Nanobody variants against a Cupriavidus DUF397 domain-containing protein

Target, the DUF397 domain-containing protein from Cupriavidus: MTTLTIVHNGTSLQISGTYCRGYGDSHDEPGQDACFEVERITDSGVDVTHLHDMDEISDLALDAYLADAAFEAGQAADLKRDEVLA

Starting nanobody, numbered sequentially along the chain: QVQLVESGGGLAKPGGSLRLSCVATGTISRIDSMGWYRQAPGKDRELVAEIKSDGSTNYADSVKGRFTISRDDAKNAVYLQMSDLKSEDTAVYYCNIINSYLGRRGTVYLEYWGQGTRVTVSS

A model of the two together, with the target as the first chain:
């Protein structure tokens, strides 16, 4: 369970859900795209999940999650590469 | 991921001064706005001051002329200079930033909050 605070259409929304890692095709099964499964949306503590397009919010949250996480992943990869070269 | 580290809170006497600092660290793309909110016991959190990337500022009426917000983009920091402190300024002060990221379908805005720093003004 991950919670992101995203400003959407001028409103601060707390979006709770689960990141689903993407993976490629395997011998036995097709692969899966990454996703963010939204479970709950709150506006100042009020549950507003039913007021939003869940596909739109899931797509927004996925972009936010990956963008925020990508800098950490890049930093870790750079540090590992530096250790090998040293 | 972004982490906010607040400092500079504490005890002050009426008429005194404090300077709050907040430094954002971690994965920072573009900081759209930075600001300070406060929450006194039993009250709702309220905006104190904010400063946008173009330098424009907004202050609560109760602090105009007494508090000054500034930002240092090289350090990803925001400051609140508090002067002529009053007992009504007693609260937990929270740093807030809005960071922007380029997503697949346009700009995405994430909001981050600090854990708060306590300011107490009493004689």
């Amino acid at each position: 369970m991950t919670t992101l605070t995203i400003v959407h259409n001028g409103t601060s929304l707390q979006i709770s859900g689960t990141y689903c890692r993407g993976y490629g095709d395997s011998h036995d099964e097709p692969g899966q795209d990454a996703c963010f499964e939204v479970e709950r949306i709150t506006d100042s503590g009020v549950d507003v999940t039913h007021l939003h397009d869940m596909d739109e919010i899931s797509d927004l949250a996925l972009d936010a999650y990956l963008a925020d996480a990508a800098f950490e992943a890049g930093q870790a990869a750079d540090l590992k590469r530096d250790e090998v070269l040293a | 991921q972004v982490q906010l580290v607040e400092s500079g809170g504490g005890l002050a006497k009426p008429g005194g001064s404090l300077r709050l600092s907040c430094v954002a660290t971690g994965t920072i793309s573009r900081i759209d706005s930075m600001g300070w909110y406060r929450q006194a016991p039993g009250k709702d959190r309220e905006l104190v001051a904010e400063i946008k990337s173009d330098g424009s500022t907004n202050y609560a009426d109760s602090v105009k002329g007494r508090f000054t917000i500034s930002r240092d983009d090289a350090k990803n920091a925001v400051y609140l200079q508090m002067s002529d402190l009053k007992s009504e300024d007693t609260a937990v002060y929270y740093c807030n930033i809005i960071n922007s990221y380029l997503g697949r379908r346009g700009t995405v805005y994430l909001e981050y909050w600090g854990q708060g720093t306590r300011v107490t003004v009493s004689s």

All structures and binding outcomes here are computed from models of the binder with its target, and none is measured.

Variant 1. With p.Arg104Asp and p.Leu110Tyr in the binder's CDR3, predicted affinity falls sharply, and no reliable pose emerges. Arg104 had formed salt bridges with target Asp59 and Asp63, which an aspartate would probably repel. Leu110 had rested against target Ile6 and Ala64, where tyrosine may be too bulky. The starting design remains the baseline, the best so far.

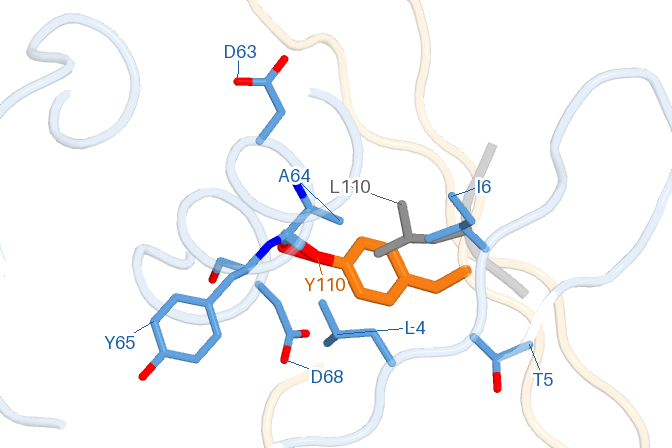
The p.Leu110Tyr swap near target Ile6, Ala64 and Asp68, with the old side chain gray, the new one orange and target residues blue. Here and below, any dashes link polar atoms that lie close in one sampled model; a bond that most other predictions lack is treated as absent in the text.

Variant 2. Combining p.Ile28Leu in CDR1 with p.Asn99Leu and p.Ser100Ala in CDR3 raises predicted affinity. None of the old residues had a steady target contact, and of the new ones only Leu28 grazes target Phe71. The pose shifts, and binder Arg105 gains packing against target Glu56. These small changes hardly explain the gain, which may be indirect. All three swaps enter the baseline.

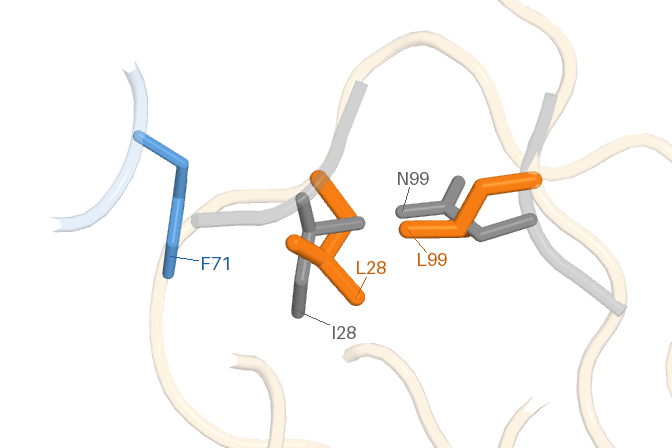
The p.Ile28Leu and p.Asn99Leu swaps with target Phe71.

Variant 3. Predicted affinity falls with p.Val108Ile and p.Tyr109Leu in CDR3. Binder residue 108 still touches target Ala64 but trades Ile6 for Asp63, while Leu109 keeps the tyrosine's backbone hydrogen bonding and packing with target Val7. The pose shifts, and binder Arg104 loses its salt bridge and hydrogen bond to target Asp59, a plausible cost. Neither swap is kept.

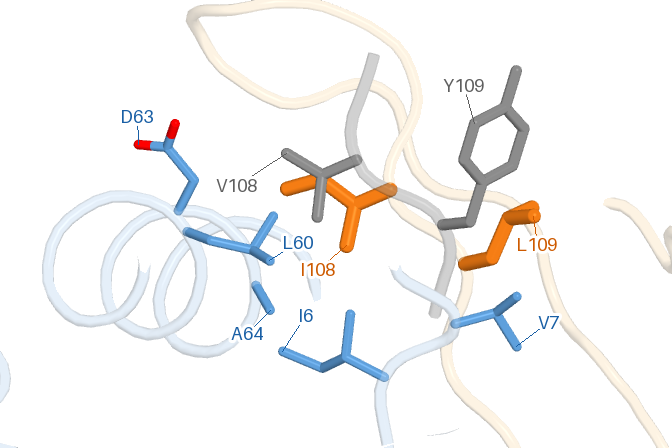
The p.Val108Ile and p.Tyr109Leu swaps with target Ile6, Val7, Asp63 and Ala64.

Variant 4. The CDR3 pair p.Gly103Val and p.Tyr112Phe lowers predicted affinity. Val103 only brushes target Asp63 and Ala67, adding little over glycine. Phe112 lacks the hydroxyl of Tyr112, and the hydrogen bond to target Asp68 disappears. As the pose moves, binder Thr27 gains packing, but binder Arg104 lets go of its bonds to target Asp59. The polar losses seem to dominate, and the baseline stands.

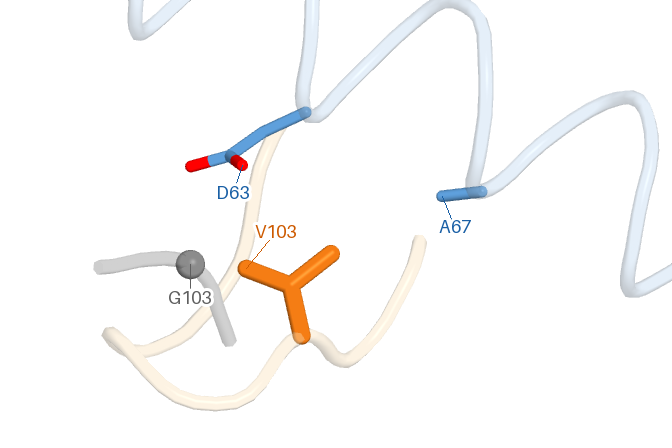
The p.Gly103Val swap with target Asp63 and Ala67.

Variant 5. For p.Tyr109Ile with p.Leu110Tyr, predicted affinity falls steeply. Tyr109 had paired its backbone with target Val7, and Leu110 had packed against target Ala64; the variant has no dependable pose. Both variants carrying Tyr110 have now ended this way, suggesting limited room there, though neither isolates the swap. The baseline is unchanged.

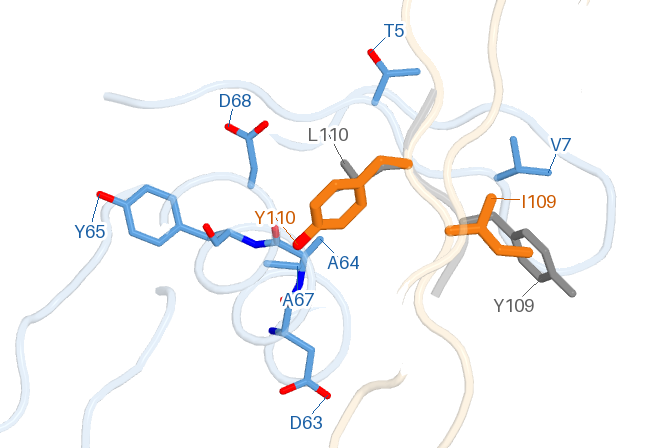
The p.Leu110Tyr and p.Tyr109Ile swaps laid onto the earlier pose, with target Thr5, Val7 and Ala64.

Variant 6. Together, p.Arg105Gly, p.Tyr109Arg and p.Glu111Gln bring a fall in predicted affinity. Gly105 gives up the arginine's salt bridge to target Asp59 and its packing on Glu56, and in the shifted pose binder Arg104 also loses its Asp59 bridge. Arg109 and Gln111 preserve the hydrogen bonds to target Val7, Thr5 and Ser12, so the weakened hold on Asp59 is the likelier cause. The swaps are dropped.

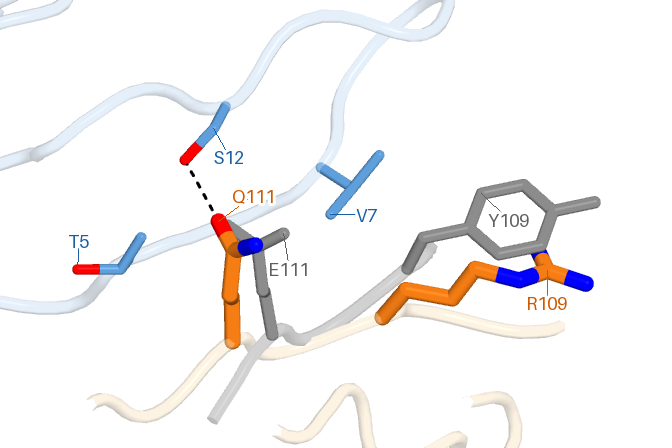
The p.Glu111Gln and p.Tyr109Arg swaps with target Thr5, Val7 and Ser12.

Variant 7. Predicted affinity falls a long way with p.Tyr101Phe, p.Tyr109Phe and p.Leu110Asn. The original CDR3 residues had packed against target Ala67, Val7 and Ala64, respectively, and the model cannot place the variant with confidence. A polar asparagine may suit Leu110's nonpolar contact poorly, although the two lost hydroxyls could also matter. The baseline holds.

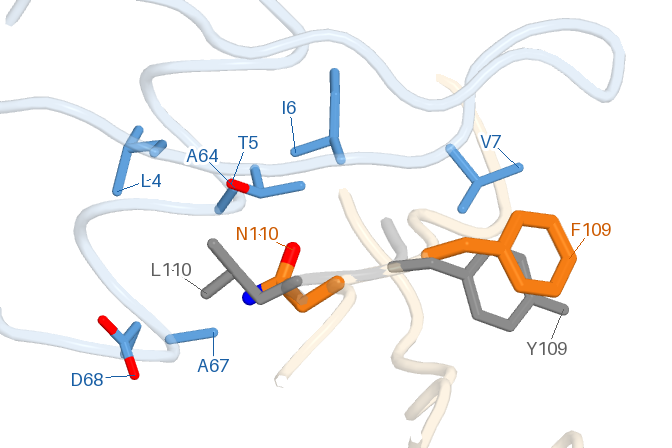
The p.Leu110Asn and p.Tyr109Phe swaps with target Ile6, Val7 and Ala64.

Variant 8. With p.Ser33Thr in CDR1 and p.Val108Gln in CDR3, predicted affinity rises. Binder residue 33 has no steady target contact in either form. Val108 had packed on target Ile6 and Ala64, whereas Gln108 lies against Leu60 and hydrogen-bonds to Asp63. Its longer, amide-tipped side chain seems suited to this mixed nonpolar and acidic surface. Binder Tyr101 and Arg105 also gain packing. This becomes the baseline.

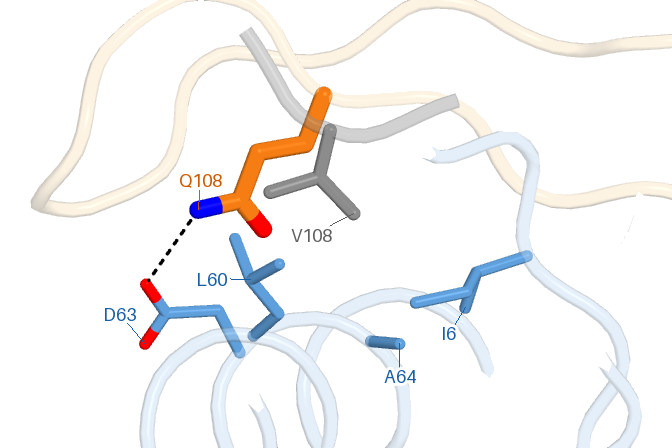
The p.Val108Gln swap with target Ile6, Leu60, Asp63 and Ala64.

Variant 9. A large fall in predicted affinity follows p.Gly103Thr and p.Gln108Met, and no reliable pose remains. Methionine has glutamine's reach but cannot replace its hydrogen bond to target Asp63. Gly103 had only grazed that aspartate, so any cost of threonine may lie in restricting the loop's shape. Both swaps are set aside.

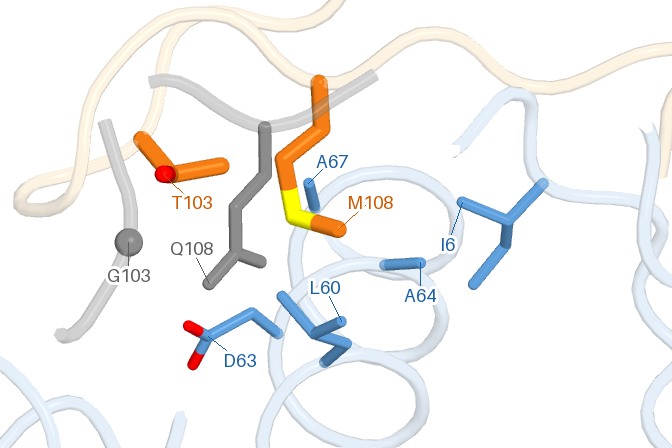
The p.Gln108Met and p.Gly103Thr swaps with target Leu60, Asp63 and Ala64.

Variant 10. Introducing p.Arg105Asn and p.Leu110Val makes predicted affinity fall sharply. Arg105 had stretched along target Glu56, Asp59 and Leu60, with a salt bridge to Asp59, while Leu110 had packed on target Ala64 and Asp68. Both replacements are shorter and may leave these surfaces uncovered, but without a trustworthy pose this is conjecture. The baseline stays.

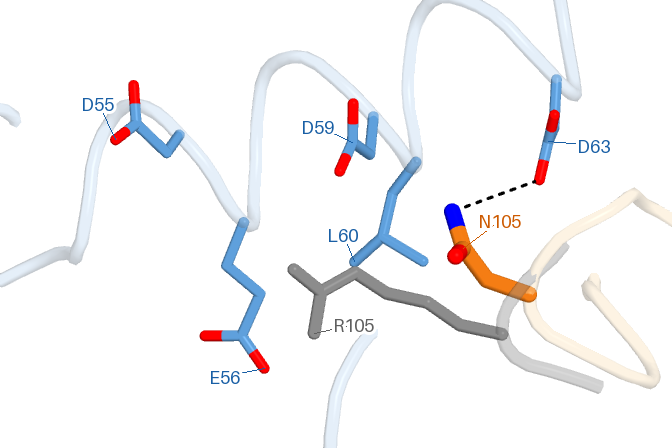
The p.Arg105Asn swap with target Glu56, Asp59 and Leu60.

Variant 11. Under p.Ser29Asn in CDR1 and p.Gly103Asn in CDR3, predicted affinity falls heavily, with no settled pose. Ser29 had only skimmed target Phe71, and Gly103 target Asp63, so lost contacts do not explain the result. Valine, threonine and asparagine at binder position 103 have all accompanied falls, hinting that the loop needs glycine's flexibility. Neither swap is retained.

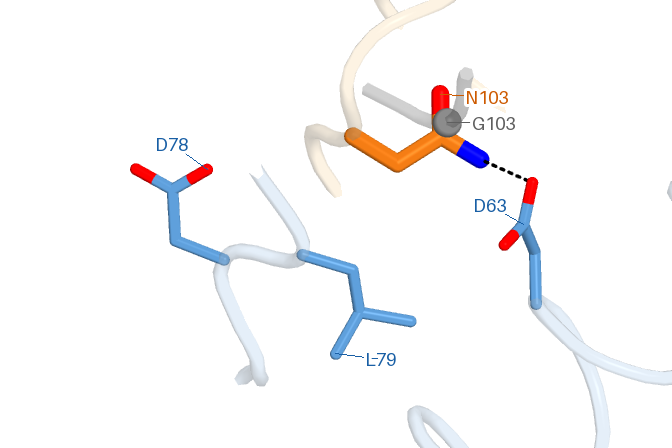
The p.Gly103Asn swap with target Asp63, Asp78 and Leu79.

Variant 12. Predicted affinity falls steeply for p.Tyr101Arg with p.Tyr109Asp, and the pose becomes uncertain. Tyr101 had covered target Asp63, Ala64 and Ala67 and hydrogen-bonded to the Ala64 backbone, while Tyr109 had lain against target Val7. Charged side chains are probably poor substitutes for aromatic rings on these largely nonpolar patches. The baseline is unchanged.

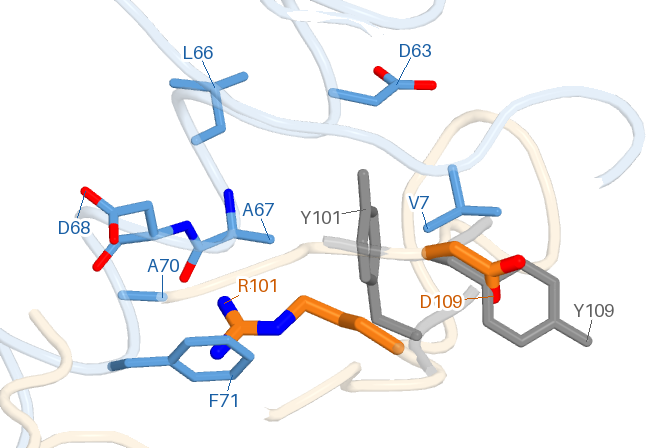
The p.Tyr101Arg and p.Tyr109Asp swaps laid onto the earlier pose, with target Val7, Asp63 and Ala67.

Variant 13. The CDR3 swaps p.Leu99Ile and p.Arg104Ser produce a large fall in predicted affinity. Leu99 packs on target Phe71 in the baseline, a contact that Ile99 loses. Ser104 hydrogen-bonds to target Asp63 but forfeits the arginine's salt bridges and all contact with Asp59. A short, neutral side chain apparently cannot span this acidic patch. The variant is discarded.

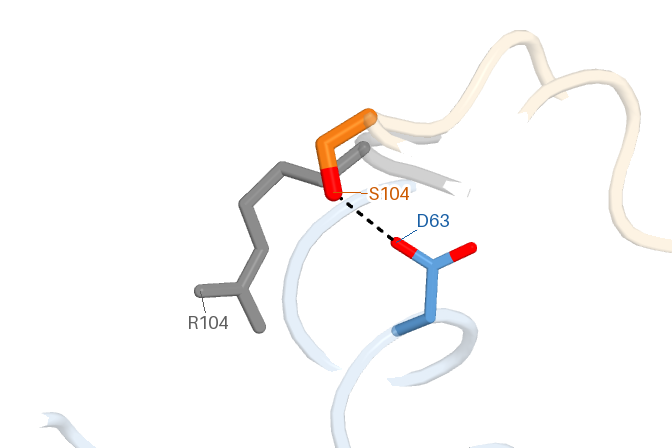
The p.Arg104Ser swap with target Asp63, the old binder laid onto the new pose.

Variant 14. When p.Gln108Met is paired with p.Glu111Asn, predicted affinity falls sharply and no convincing pose is found. Met108 again removes the amide that bonded to target Asp63. Glu111 had paired its backbone with target Thr5, packed on Thr5 and Val7, and hydrogen-bonded to Ser12, which the shorter asparagine may not reach. The baseline stands.

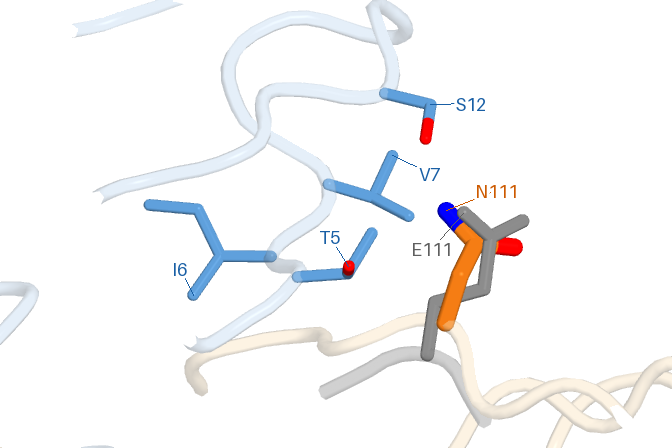
The p.Glu111Asn swap laid onto the earlier pose, with target Thr5, Val7 and Ser12.

Variant 15. Predicted affinity rises with p.Ser29Thr in CDR1 and p.Arg105Tyr in CDR3. Thr29 lightly touches target Gln75 as well as Phe71. Tyr105 exchanges the salt bridge to target Asp59 for a hydrogen bond and still packs on Asp59 and Leu60. Given the falls with glycine and asparagine, size may matter more here than charge. Binder Gln1 and Val2 also gain hydrogen bonds, to target Thr3 and Asp68, though binder Arg104 loses one to the Asp59 backbone. Both swaps join the baseline.

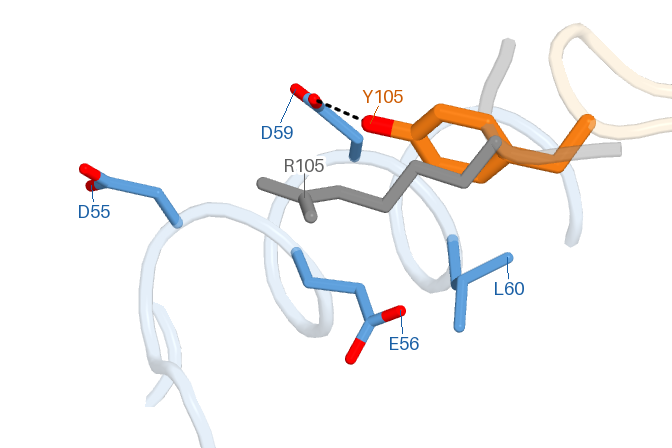
The p.Arg105Tyr swap with target Glu56, Asp59 and Leu60.

Variant 16. With p.Leu102Phe, p.Tyr109Ile and p.Glu111Asn, predicted affinity falls a long way, leaving no reliable pose. All three CDR3 positions had made backbone hydrogen bonds: Leu102 with target Asp78 and Leu79, Tyr109 with Val7, and Glu111 with Thr5. Such bonds need close alignment, which differently shaped side chains may disturb. None of the swaps is kept.

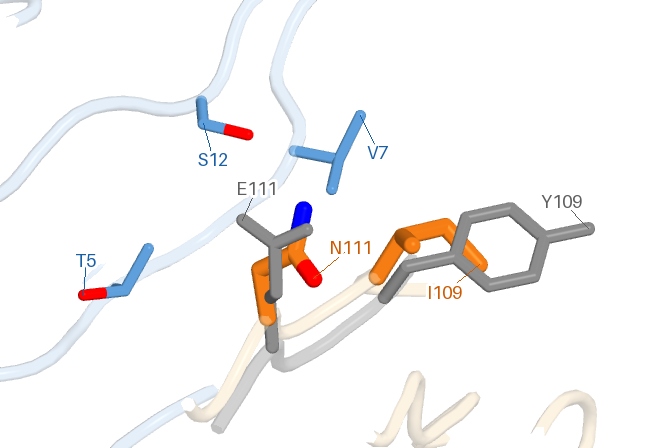
The p.Glu111Asn and p.Tyr109Ile swaps laid onto the earlier pose, with target Thr5, Val7 and Ser12.

Variant 17. Combining p.Thr29Ala and p.Glu111Tyr causes a steep fall in predicted affinity. Ala29 loses the light contacts with target Phe71 and Gln75. Tyr111 retains the backbone pairing and packing along the target strand, but not the hydrogen bond to Ser12. Binder Arg30 and Leu102 also lose their polar links to target Asp78, so the cost seems spread across the interface. The baseline holds.

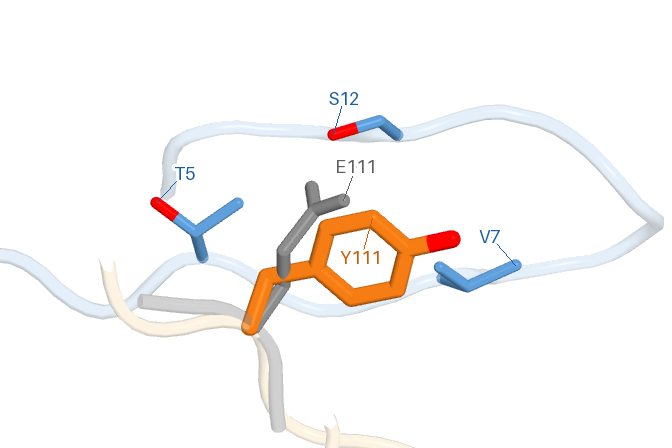
The p.Glu111Tyr swap with target Thr5, Val7 and Ser12.

Variant 18. For p.Gly26Lys and p.Leu28Tyr in CDR1, with p.Arg104Leu in CDR3, predicted affinity falls. Lys26 packs against target Glu72, but Tyr28 only brushes the Phe71 on which leucine had rested. Leu104 keeps a backbone hydrogen bond to target Asp63 and packing on Asp59, yet cannot form salt bridges, probably a substantial cost. Binder Arg30 and Leu102 also lose bonds to target Asp78 and Leu79, respectively. The swaps are dropped.

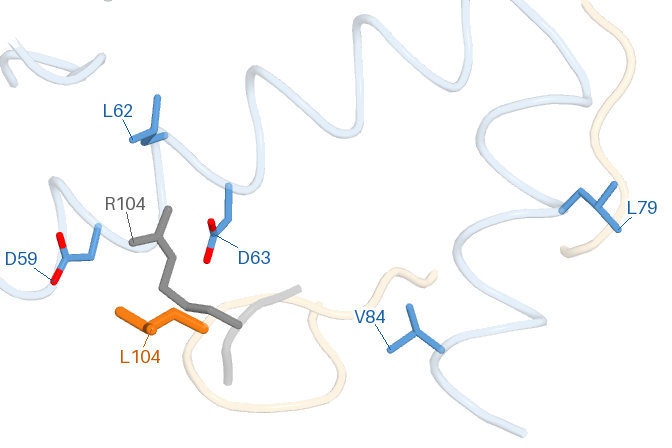
The p.Arg104Leu swap with target Asp59, Leu62 and Asp63.

The best design overall is variant 15, with predicted affinity far above the start and a confidently modelled interface. It carries p.Ile28Leu, p.Ser29Thr, p.Ser33Thr, p.Asn99Leu, p.Ser100Ala, p.Arg105Tyr and p.Val108Gln.

Final sequence: QVQLVESGGGLAKPGGSLRLSCVATGTLTRIDTMGWYRQAPGKDRELVAEIKSDGSTNYADSVKGRFTISRDDAKNAVYLQMSDLKSEDTAVYYCNIILAYLGRYGTQYLEYWGQGTRVTVSS

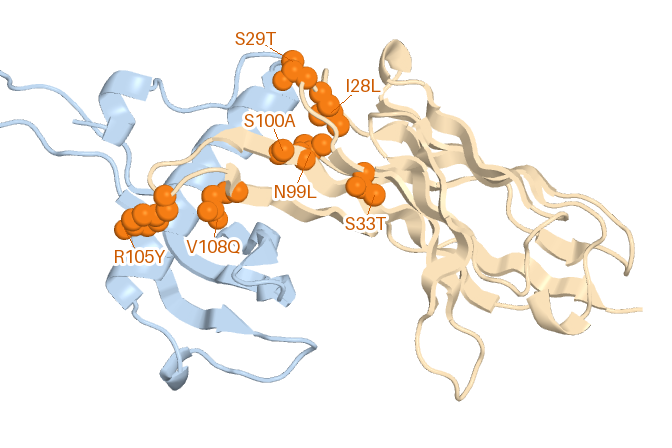
The final complex, with the target pale blue, the binder pale orange and side chains that differ from the start as orange spheres.

For this target, the predictions favor a CDR3 that pairs with the strand at target Thr5 and Val7 while covering the neighboring helical surface. Along the strand, they favor binder Tyr109 and Glu111, whose acidic side chain is well suited to its bond with target Ser12. Between them, binder Leu110 supplies a medium-sized hydrophobic side chain against target Leu4, Ala64, Ala67 and Phe71. Binder Tyr101 lays a ring across the helix, and Leu28 and Leu99 add nonpolar packing on target Phe71.

The target's acidic residues favor positive charge or hydrogen-bond donors: binder Arg104 for Asp59 and Asp63, Arg30 for Asp78, and Tyr112 for Asp68. The backbone of binder Leu102 holds target Asp78 and Leu79. Beside target Leu60, the models prefer sizeable side chains with polar tips, Tyr105 and Gln108, although Gln108 retains only its packing in the final model.

The predictions argue against removing the positive charge at binder position 104, shortening 105, replacing Gly103, putting charges at 101 or 109, or substituting larger, smaller or polar residues for Leu110. Every swap was tested alongside others, so these preferences are inferred from combinations.